# Substitutions in a minibinder against an Enterobacterales immunity protein 30 domain-containing protein

Target sequence: MYKEFDLCITDFSNDNEPGDYWYDCGIVECSRILSKFNELDWSNLFDVLEHKSIFWKIRLVECLGDLKNSHELNIILTLIDTDDYDLFISCVDSLRSIGSHSLSEDDLNKINDKIYHLEQNASLPVKSVLDSFSHKFKRK

Starting minibinder, the first parent: MSKEEIKERLKKLMERILNVPPEYLPKKDRETVEETRNFIRKYGIEGLLKKLNSEEMKQLIKIQKHRFAGIFQRAEEAAQ

A model of the two together, with the target as the first chain:
């Protein structure tokens, strides 16, 4: 299944604006392929992440969040450790779909600390994503 | 893409979002989406457009398109 996923996503991985077809149809198709991944498929995906472009990683993260397995969480937590603004925001956005009990306190603290620093200069739409994460995963 | 093209795309997207029946709204984003729809109902789409520059409009389009991935098609089919 990994090869089928790679073929599905590659045409949308050329820049940061993949077009309306990706959001209307492509994400649904690629997510459906991910839902059929076995353990070997996930292992293959993990092994190639470092060799993929930033845009490929962003498209992948846009397909994650609703698979309800540990593999998608582990991928997001691997990719969120980045200096790329768009990749980080995409990871935060997809994490909002994952249950709060799935994140360790250490992971939450790191993510929330970075959100705090980024919100200082974030656009209104990006602030909405960051605030939604902070509200859902709030600290007392 | 020109500023006017970005505005027109955002306007059309917000109109599509306003027409999605409540049962089709994305569960994980329902509260945020409803806040956006309520803002537009109170201040109009033009009220939203005046608060955003072109880059912010592009980011909003991307975020909302992702939130509604696959939803417009399902909502339209159910209305048949």

All structures and binding outcomes here were predicted by computer, not measured.

## I63V, H66L and R67Y

The I63V/H66L/R67Y mutant's affinity was estimated to be close to the parent's, so the parent stayed. Val63 kept target Val129 but lost Pro125, and Leu66 gave up histidine's hydrogen bonds to target Asp93 and the Glu62 backbone. Tyr67 removed a positive charge beside target Arg96 and lay against it and Asp93, perhaps offsetting those losses.

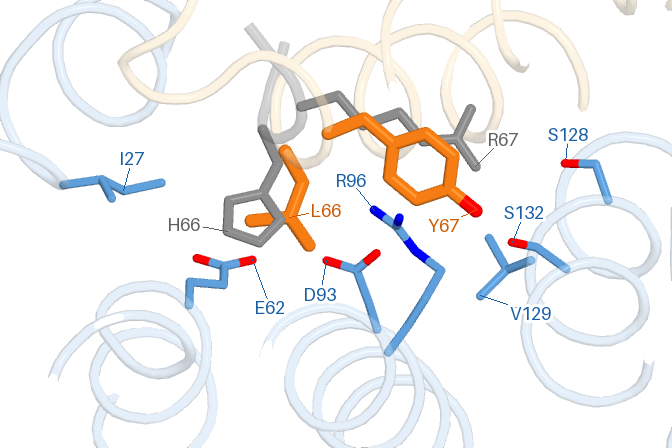
H66L and R67Y, with old side chains gray, new ones orange and target residues, including Glu62, Asp93 and Arg96, blue. Each close-up shows one of several predicted models, with close polar atoms joined by dashes; the text follows the consensus of the predictions, so the two can differ.

## R9K, K28E and I63K

Under R9K, K28E and I63K, predicted affinity fell steeply, and the binder could not be placed reliably. In the parent, Arg9 paired with target Asp20, Lys28 touched target Ser97, and Ile63 covered target Pro125 and Val129. Putting lysine on that nonpolar patch or reversing the charge at 28 could each be costly.

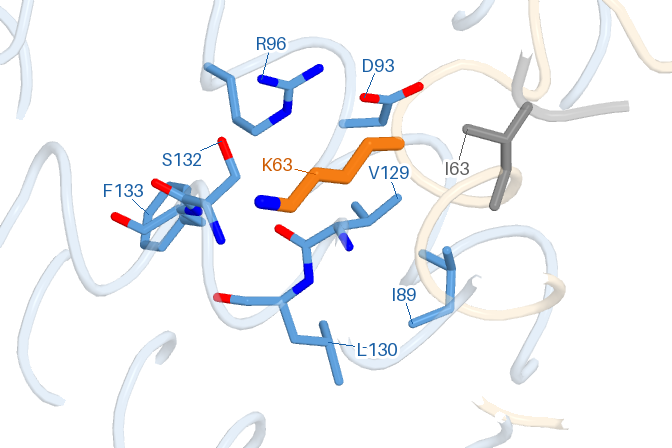
I63K overlaid on the parent's pose, near target Ile89, Val129 and Phe133.

## K65F and A69I

Computed affinity following K65F and A69I turned out about the same, and neither was kept. Phe65 lost lysine's salt bridges to target Asp20 and Asp24. The binder shifted, however, letting Ile69 touch target Asp24 and binder Arg9 pair with it, which may have compensated.

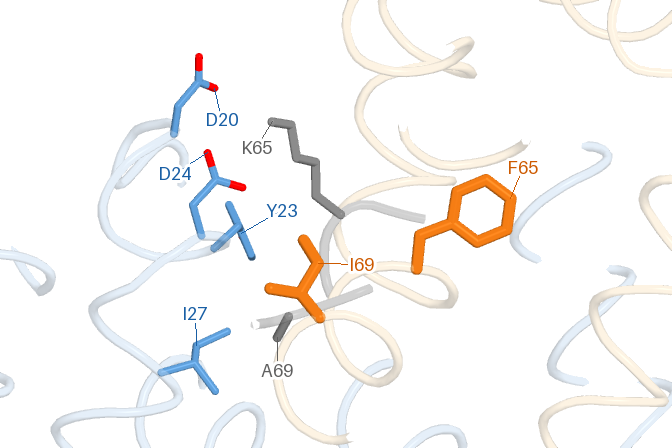
K65F and A69I beside target Asp20, Tyr23, Asp24 and Ile27.

## K42E, K51L and Q59E

The K42E/K51L/Q59E mutant's modelled grip was far looser than before, with no dependable bound structure. The parent's Gln59 had hydrogen-bonded to target Ser123, while its Lys42 and Lys51 made little or no contact. Each substitution made the binder more negative, plausibly a poor match for this acidic site.

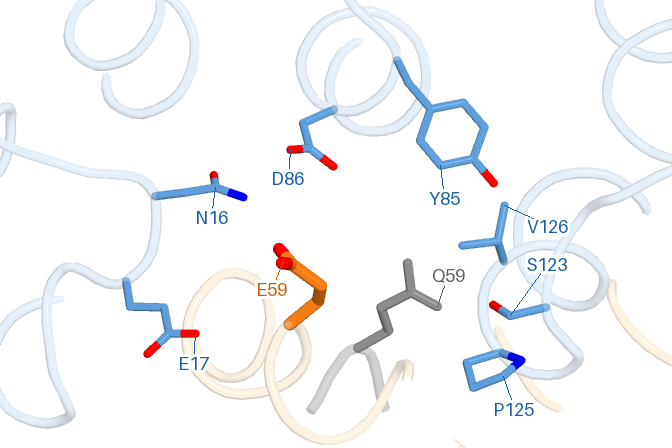
Q59E overlaid on the parent's pose, near target Glu17, Asp86 and Ser123.

## K28H and K51F

The K28H/K51F mutant's affinity was estimated to be far below the parent's. Binder Lys28 had rested on target Ser97, and binder Lys51 had only grazed target Leu124. Lost positive charge may have mattered, but the mutant's placement was uncertain, and those modest contacts do not explain so large a drop.

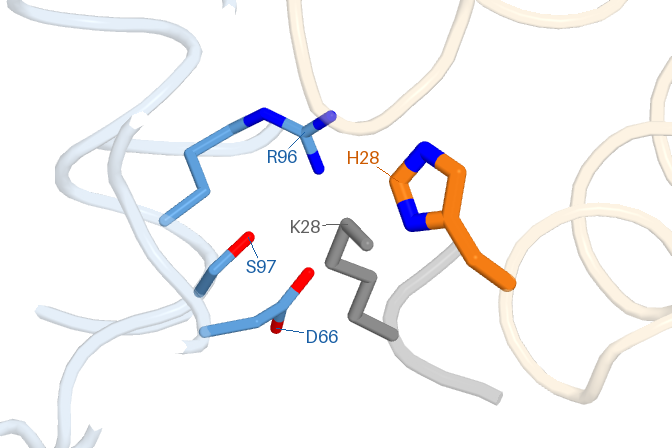
K28H overlaid on the parent's pose, near target Asp66, Arg96 and Ser97.

## E56V and K58G

With E56V and K58G, predicted affinity dropped sharply, leaving no trustworthy complex. Binder Glu56 had leaned on target Ser123, and binder Lys58 had formed a salt bridge with target Glu17. Glycine cannot make that bridge, and both new residues are poorer helix formers, so the binder's fourth helix may have suffered.

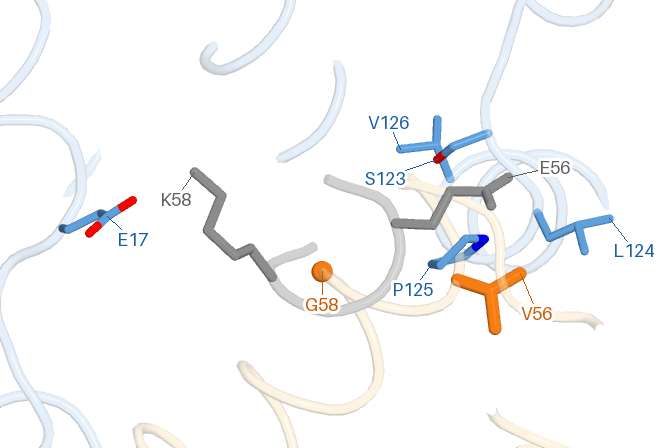
E56V and K58G overlaid on the parent's pose, near target Glu17 and Ser123.

## Q59T, K65V and H66M

Computed affinity following Q59T, K65V and H66M turned out much lower, and no clear binding mode emerged. The original side chains had made hydrogen bonds or salt bridges to target Ser123, Asp20, Asp24, Glu62 and Asp93. Shorter or nonpolar replacements probably dismantled too much of that network at once.

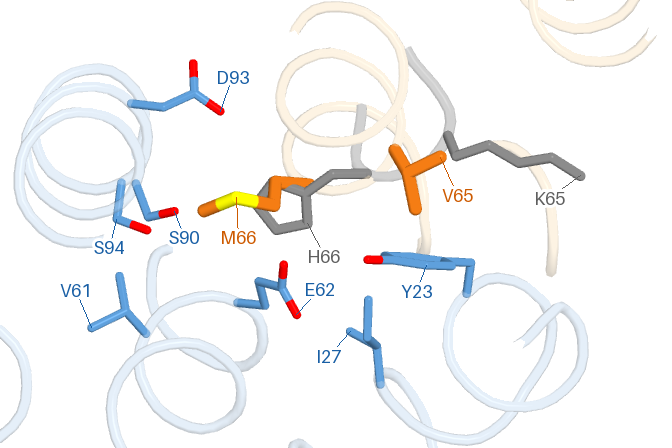
K65V and H66M with target Tyr23, Glu62 and Asp93.

## I63A and A69S

The I63A/A69S mutant's predicted hold was much weaker, and its position unreliable. Alanine offers little of the surface that binder Ile63 had laid over target Pro125 and Val129, while serine adds a hydroxyl where binder Ala69 had met target Ile27. Either could have weakened hydrophobic contact.

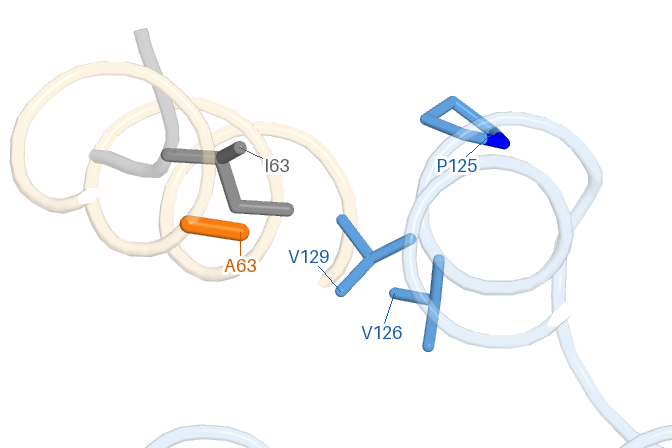
I63A with target Pro125, Val126 and Val129.

## K65I and A69I

The K65I/A69I mutant's affinity was estimated to be near that of the parent, which was retained. As with K65F/A69I, position 65 lost its salt bridges, the binder shifted, and its Ile69 and Arg9 reached target Asp24. Lys65 thus seemed replaceable when other residues attended to that acidic patch.

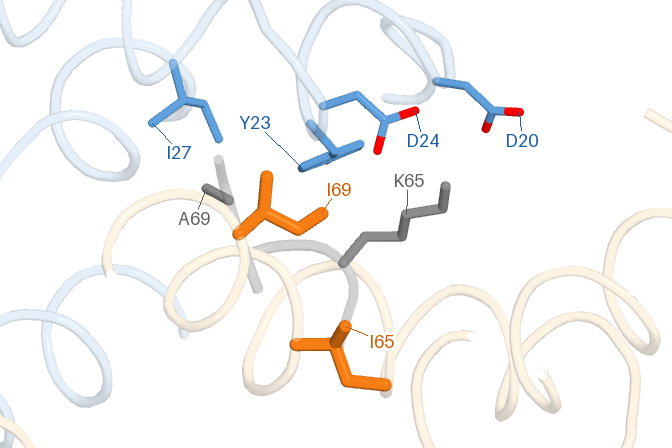
K65I and A69I beside target Asp20, Tyr23, Asp24 and Ile27.

## L52P and E56V

Under L52P and E56V, modelled affinity fell a long way, without a credible docked arrangement. Binder Leu52 had sat in a loop skimming target Leu124 and Pro125, and proline may have distorted it. E56V, beside target Ser123, had now featured in two large losses, though never alone.

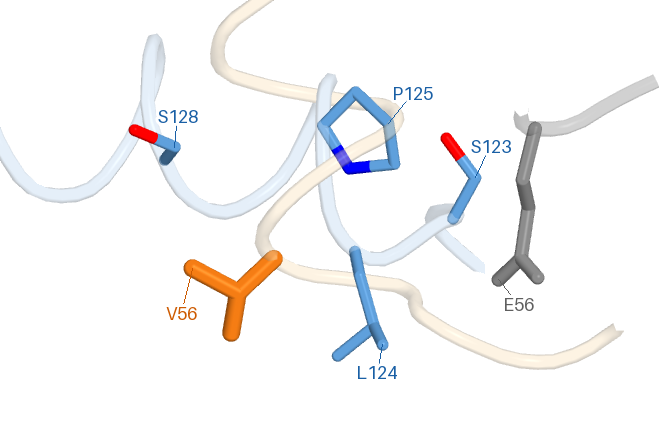
E56V overlaid on the parent's pose, near target Ser123, Leu124 and Pro125.

## L52Y and L60K

Predicted affinity following L52Y and L60K came out lower, and the new contacts could not be established. Both binder leucines had faced the nonpolar stretch around target Pro125, with Leu60 directly against the ring. A charge at 60 or extra bulk at 52 may have suited it poorly.

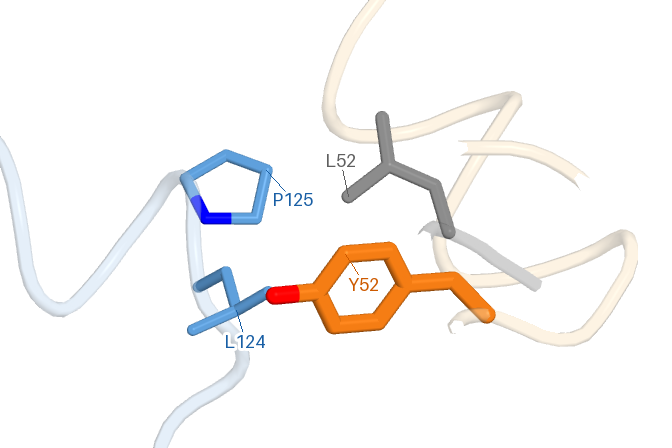
L52Y overlaid on the parent's pose, near target Leu124 and Pro125.

## R9K and L60Y

The R9K/L60Y mutant's predicted grip was far tighter, and it became the parent. Lys9 preserved the salt bridge to target Asp20, and Tyr60 stayed against target Pro125, but the binder shifted. On its second helix, Lys28 and Glu35 gained hydrogen bonds to the target's Ser97 backbone and Ser132, respectively, and Phe39 met target Leu124.

Binder Asp29 lost its bridge to target Arg96, while binder Lys62 gave up a hydrogen bond to target Asn16 but escaped the like charge of target Arg59. The new seating may explain the gain, though neither substitution was tested alone.

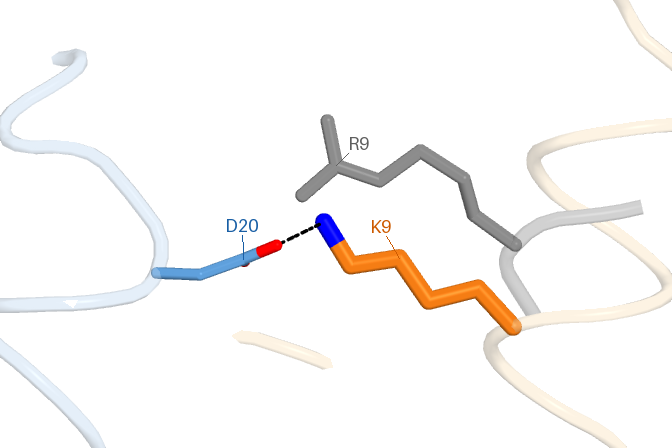
R9K beside target Asp20.

## E56L, Y60F and G70N

The E56L/Y60F/G70N mutant's affinity was estimated to be far below the new parent's, with no convincing pose. Binder Glu56 and Tyr60 had both touched target Pro125, and binder Gly70 had brushed target Val28. Disturbed packing around the proline or lost loop flexibility at 70 could have been responsible.

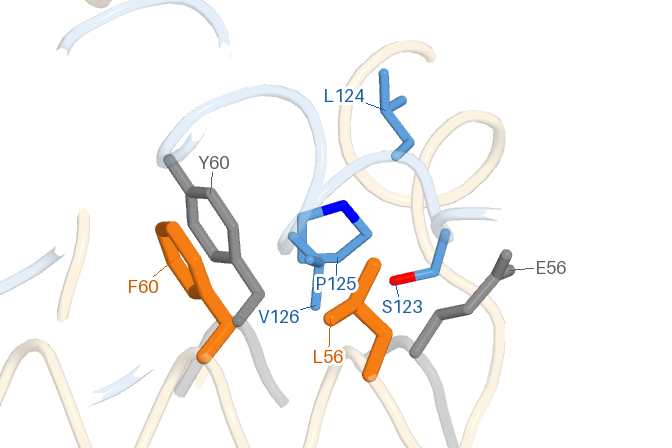
E56L and Y60F overlaid on the parent's pose, near target Ser123 and Pro125.

## M1P and K3E

Under M1P and K3E, computed affinity hardly moved, and the parent stayed. Neither position, at the binder's N-terminus, made lasting contact with the target before or after, which probably explains why even a charge reversal was tolerated.

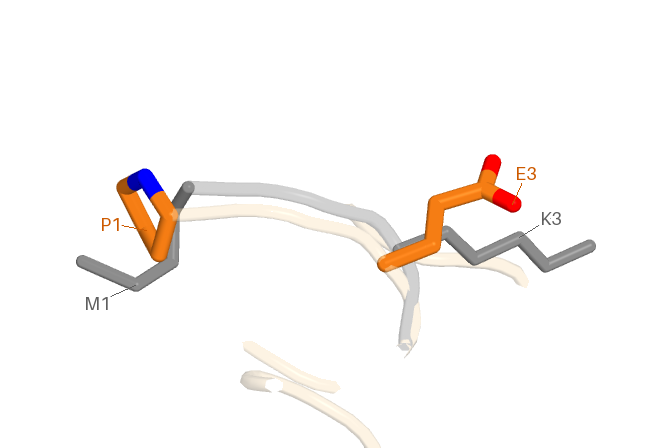
M1P and K3E, with no target residue near enough to draw.

## M1P, P22A and Y60L

Predicted affinity following M1P, P22A and Y60L turned out higher, making this mutant the parent. Binder loop positions 1 and 22 remained clear of the target, and the restored Leu60 lay against target Pro125 as tyrosine had. These contacts do not explain the gain, but Tyr60 was evidently dispensable in this background.

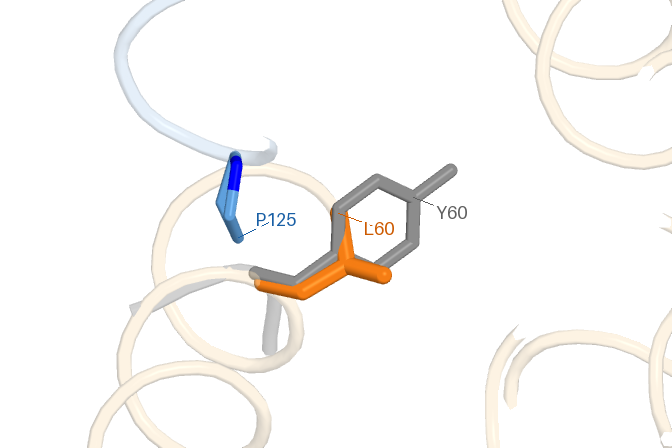
Y60L beside target Pro125.

## K28Q, K62R and A69Y

The K28Q/K62R/A69Y mutant's modelled grip was looser than the parent's. By now binder Lys28 formed a salt bridge with target Asp66 and hydrogen bonds to the backbone of target Gly65 and Ser97, all of which neutral Gln28 lost. Arg62 preserved contacts with target Asn16 and Tyr23, and Tyr69 met target Val28 instead of Ile27. Losing Lys28 is a plausible cause, though it was not isolated.

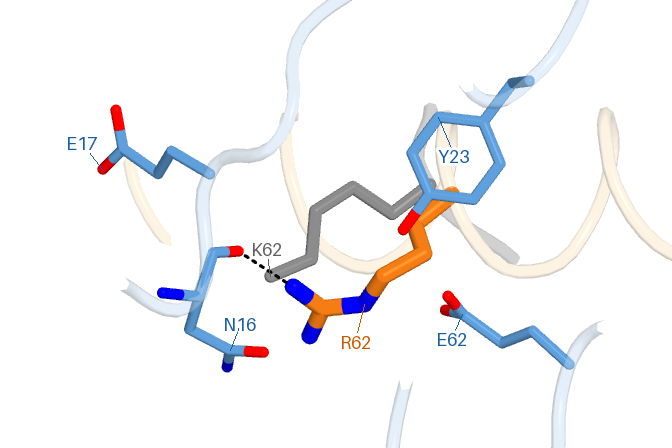
K62R near target Asn16, Glu17 and Tyr23.

## K28A, Q59R and L60F

The K28A/Q59R/L60F mutant's affinity was estimated to be far lower than the parent's. Ala28 no longer reached the target, while Phe60 stayed on target Pro125. Arg59 traded the hydrogen bond to target Ser123 for a salt bridge with Asp86, and binder Arg67 paired with target Asp93. The new ion pairs apparently could not make up for what was lost.

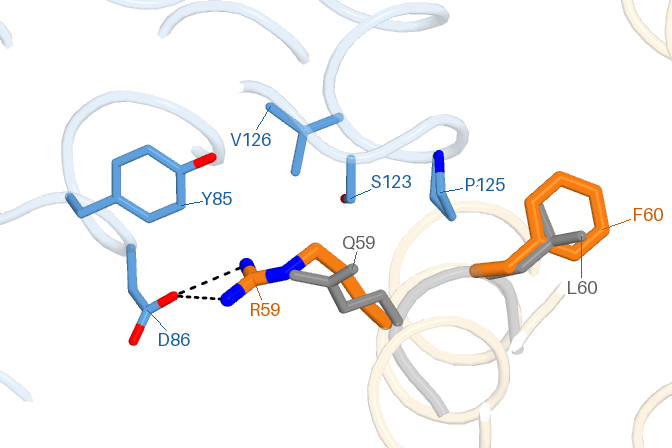
Q59R and L60F near target Asp86, Ser123, Pro125 and Val126.

## L48H and K65I

With L48H and K65I, predicted affinity moved steeply downward. Ile65 kept target Tyr23 but lost the bridges to Asp20 and Asp24, although binder Lys9 picked up the latter. His48 lost leucine's faint contact with target Leu124, and binder Phe39, Tyr43 and Lys51 also came away from it. K65I had been tolerated alongside Arg9 and Ile69, so the different background or the uncovering of Leu124 may explain the drop.

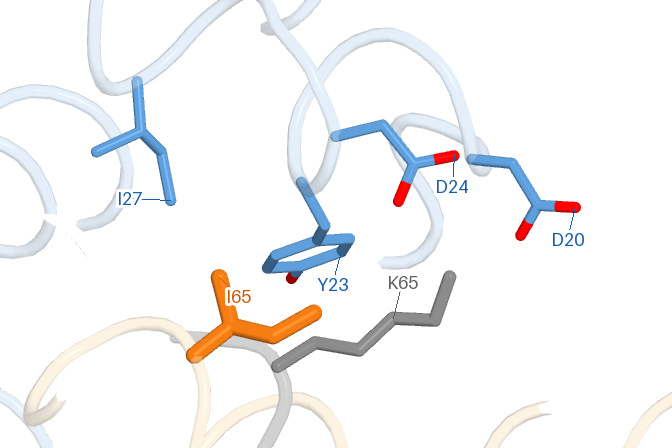
K65I beside target Asp20, Tyr23 and Asp24.

## K28Y, Y43W and Q59I

Computed affinity following K28Y, Y43W and Q59I proved lower. Tyr28 made no lasting contact, Trp43 spanned target Leu124 and Pro125, and Ile59 left target Ser123 for Tyr85. The binder shifted, gaining salt bridges to target Asp24 and Arg96 but losing its Lys9 bridge and Glu35 hydrogen bond. Added hydrophobic bulk seemed a poor exchange for the polar contacts at 28 and 59.

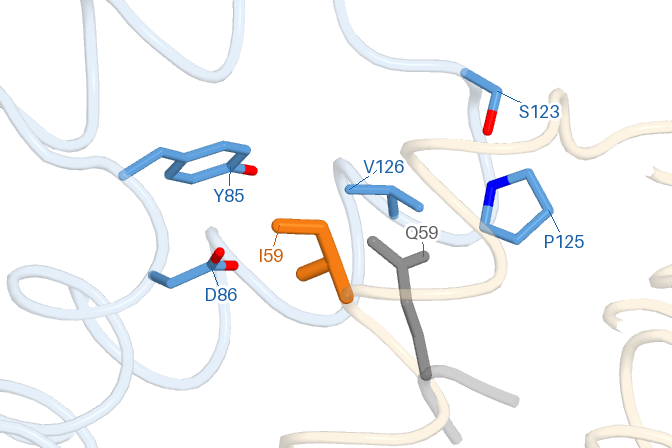
Q59I near target Tyr85, Ser123 and Pro125.

## The best design: M1P, R9K and P22A

The best design came from R9K/L60Y followed by M1P/P22A/Y60L, and was predicted to bind far more tightly than the start.

Final sequence: PSKEEIKEKLKKLMERILNVPAEYLPKKDRETVEETRNFIRKYGIEGLLKKLNSEEMKQLIKIQKHRFAGIFQRAEEAAQ

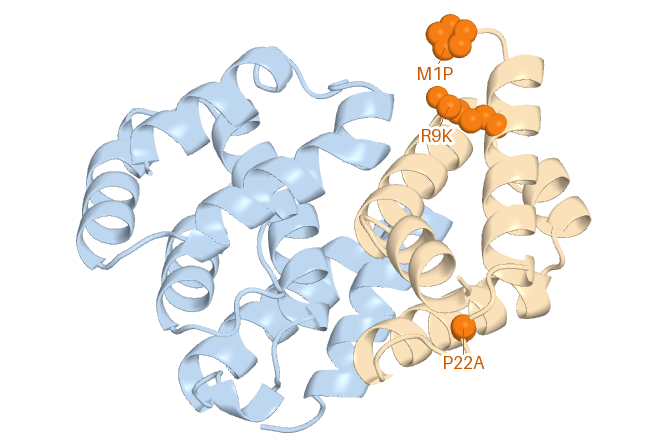
The whole final complex, with the target pale blue, the binder pale orange and side chains that differ from the start as orange spheres.

## What this target wants from a binder

The predictions favor positive side chains facing the target's acids: binder Lys9 at Asp20, Lys65 at Asp20 and Asp24, and Lys28 at Asp66. Every mutant that replaced Lys28 fared worse, although each carried other substitutions. Hydrogen bonding complements these charges, with binder Gln59 at target Ser123, Glu35 at Ser132, and His66 at Asp93 and the Glu62 backbone. Lys65 and His66 were replaceable only in certain combinations.

They also favor nonpolar cover for target Leu124, Pro125 and Val129, supplied by aromatic rings at binder positions 39 and 43 and aliphatic side chains at 52, 60 and 63. They disfavor combinations that put charge at 60 or 63, shrink 63 to alanine, replace Glu56 or Gln59, make the binding face more negative, or introduce glycine or proline in or just before the binder's fourth helix.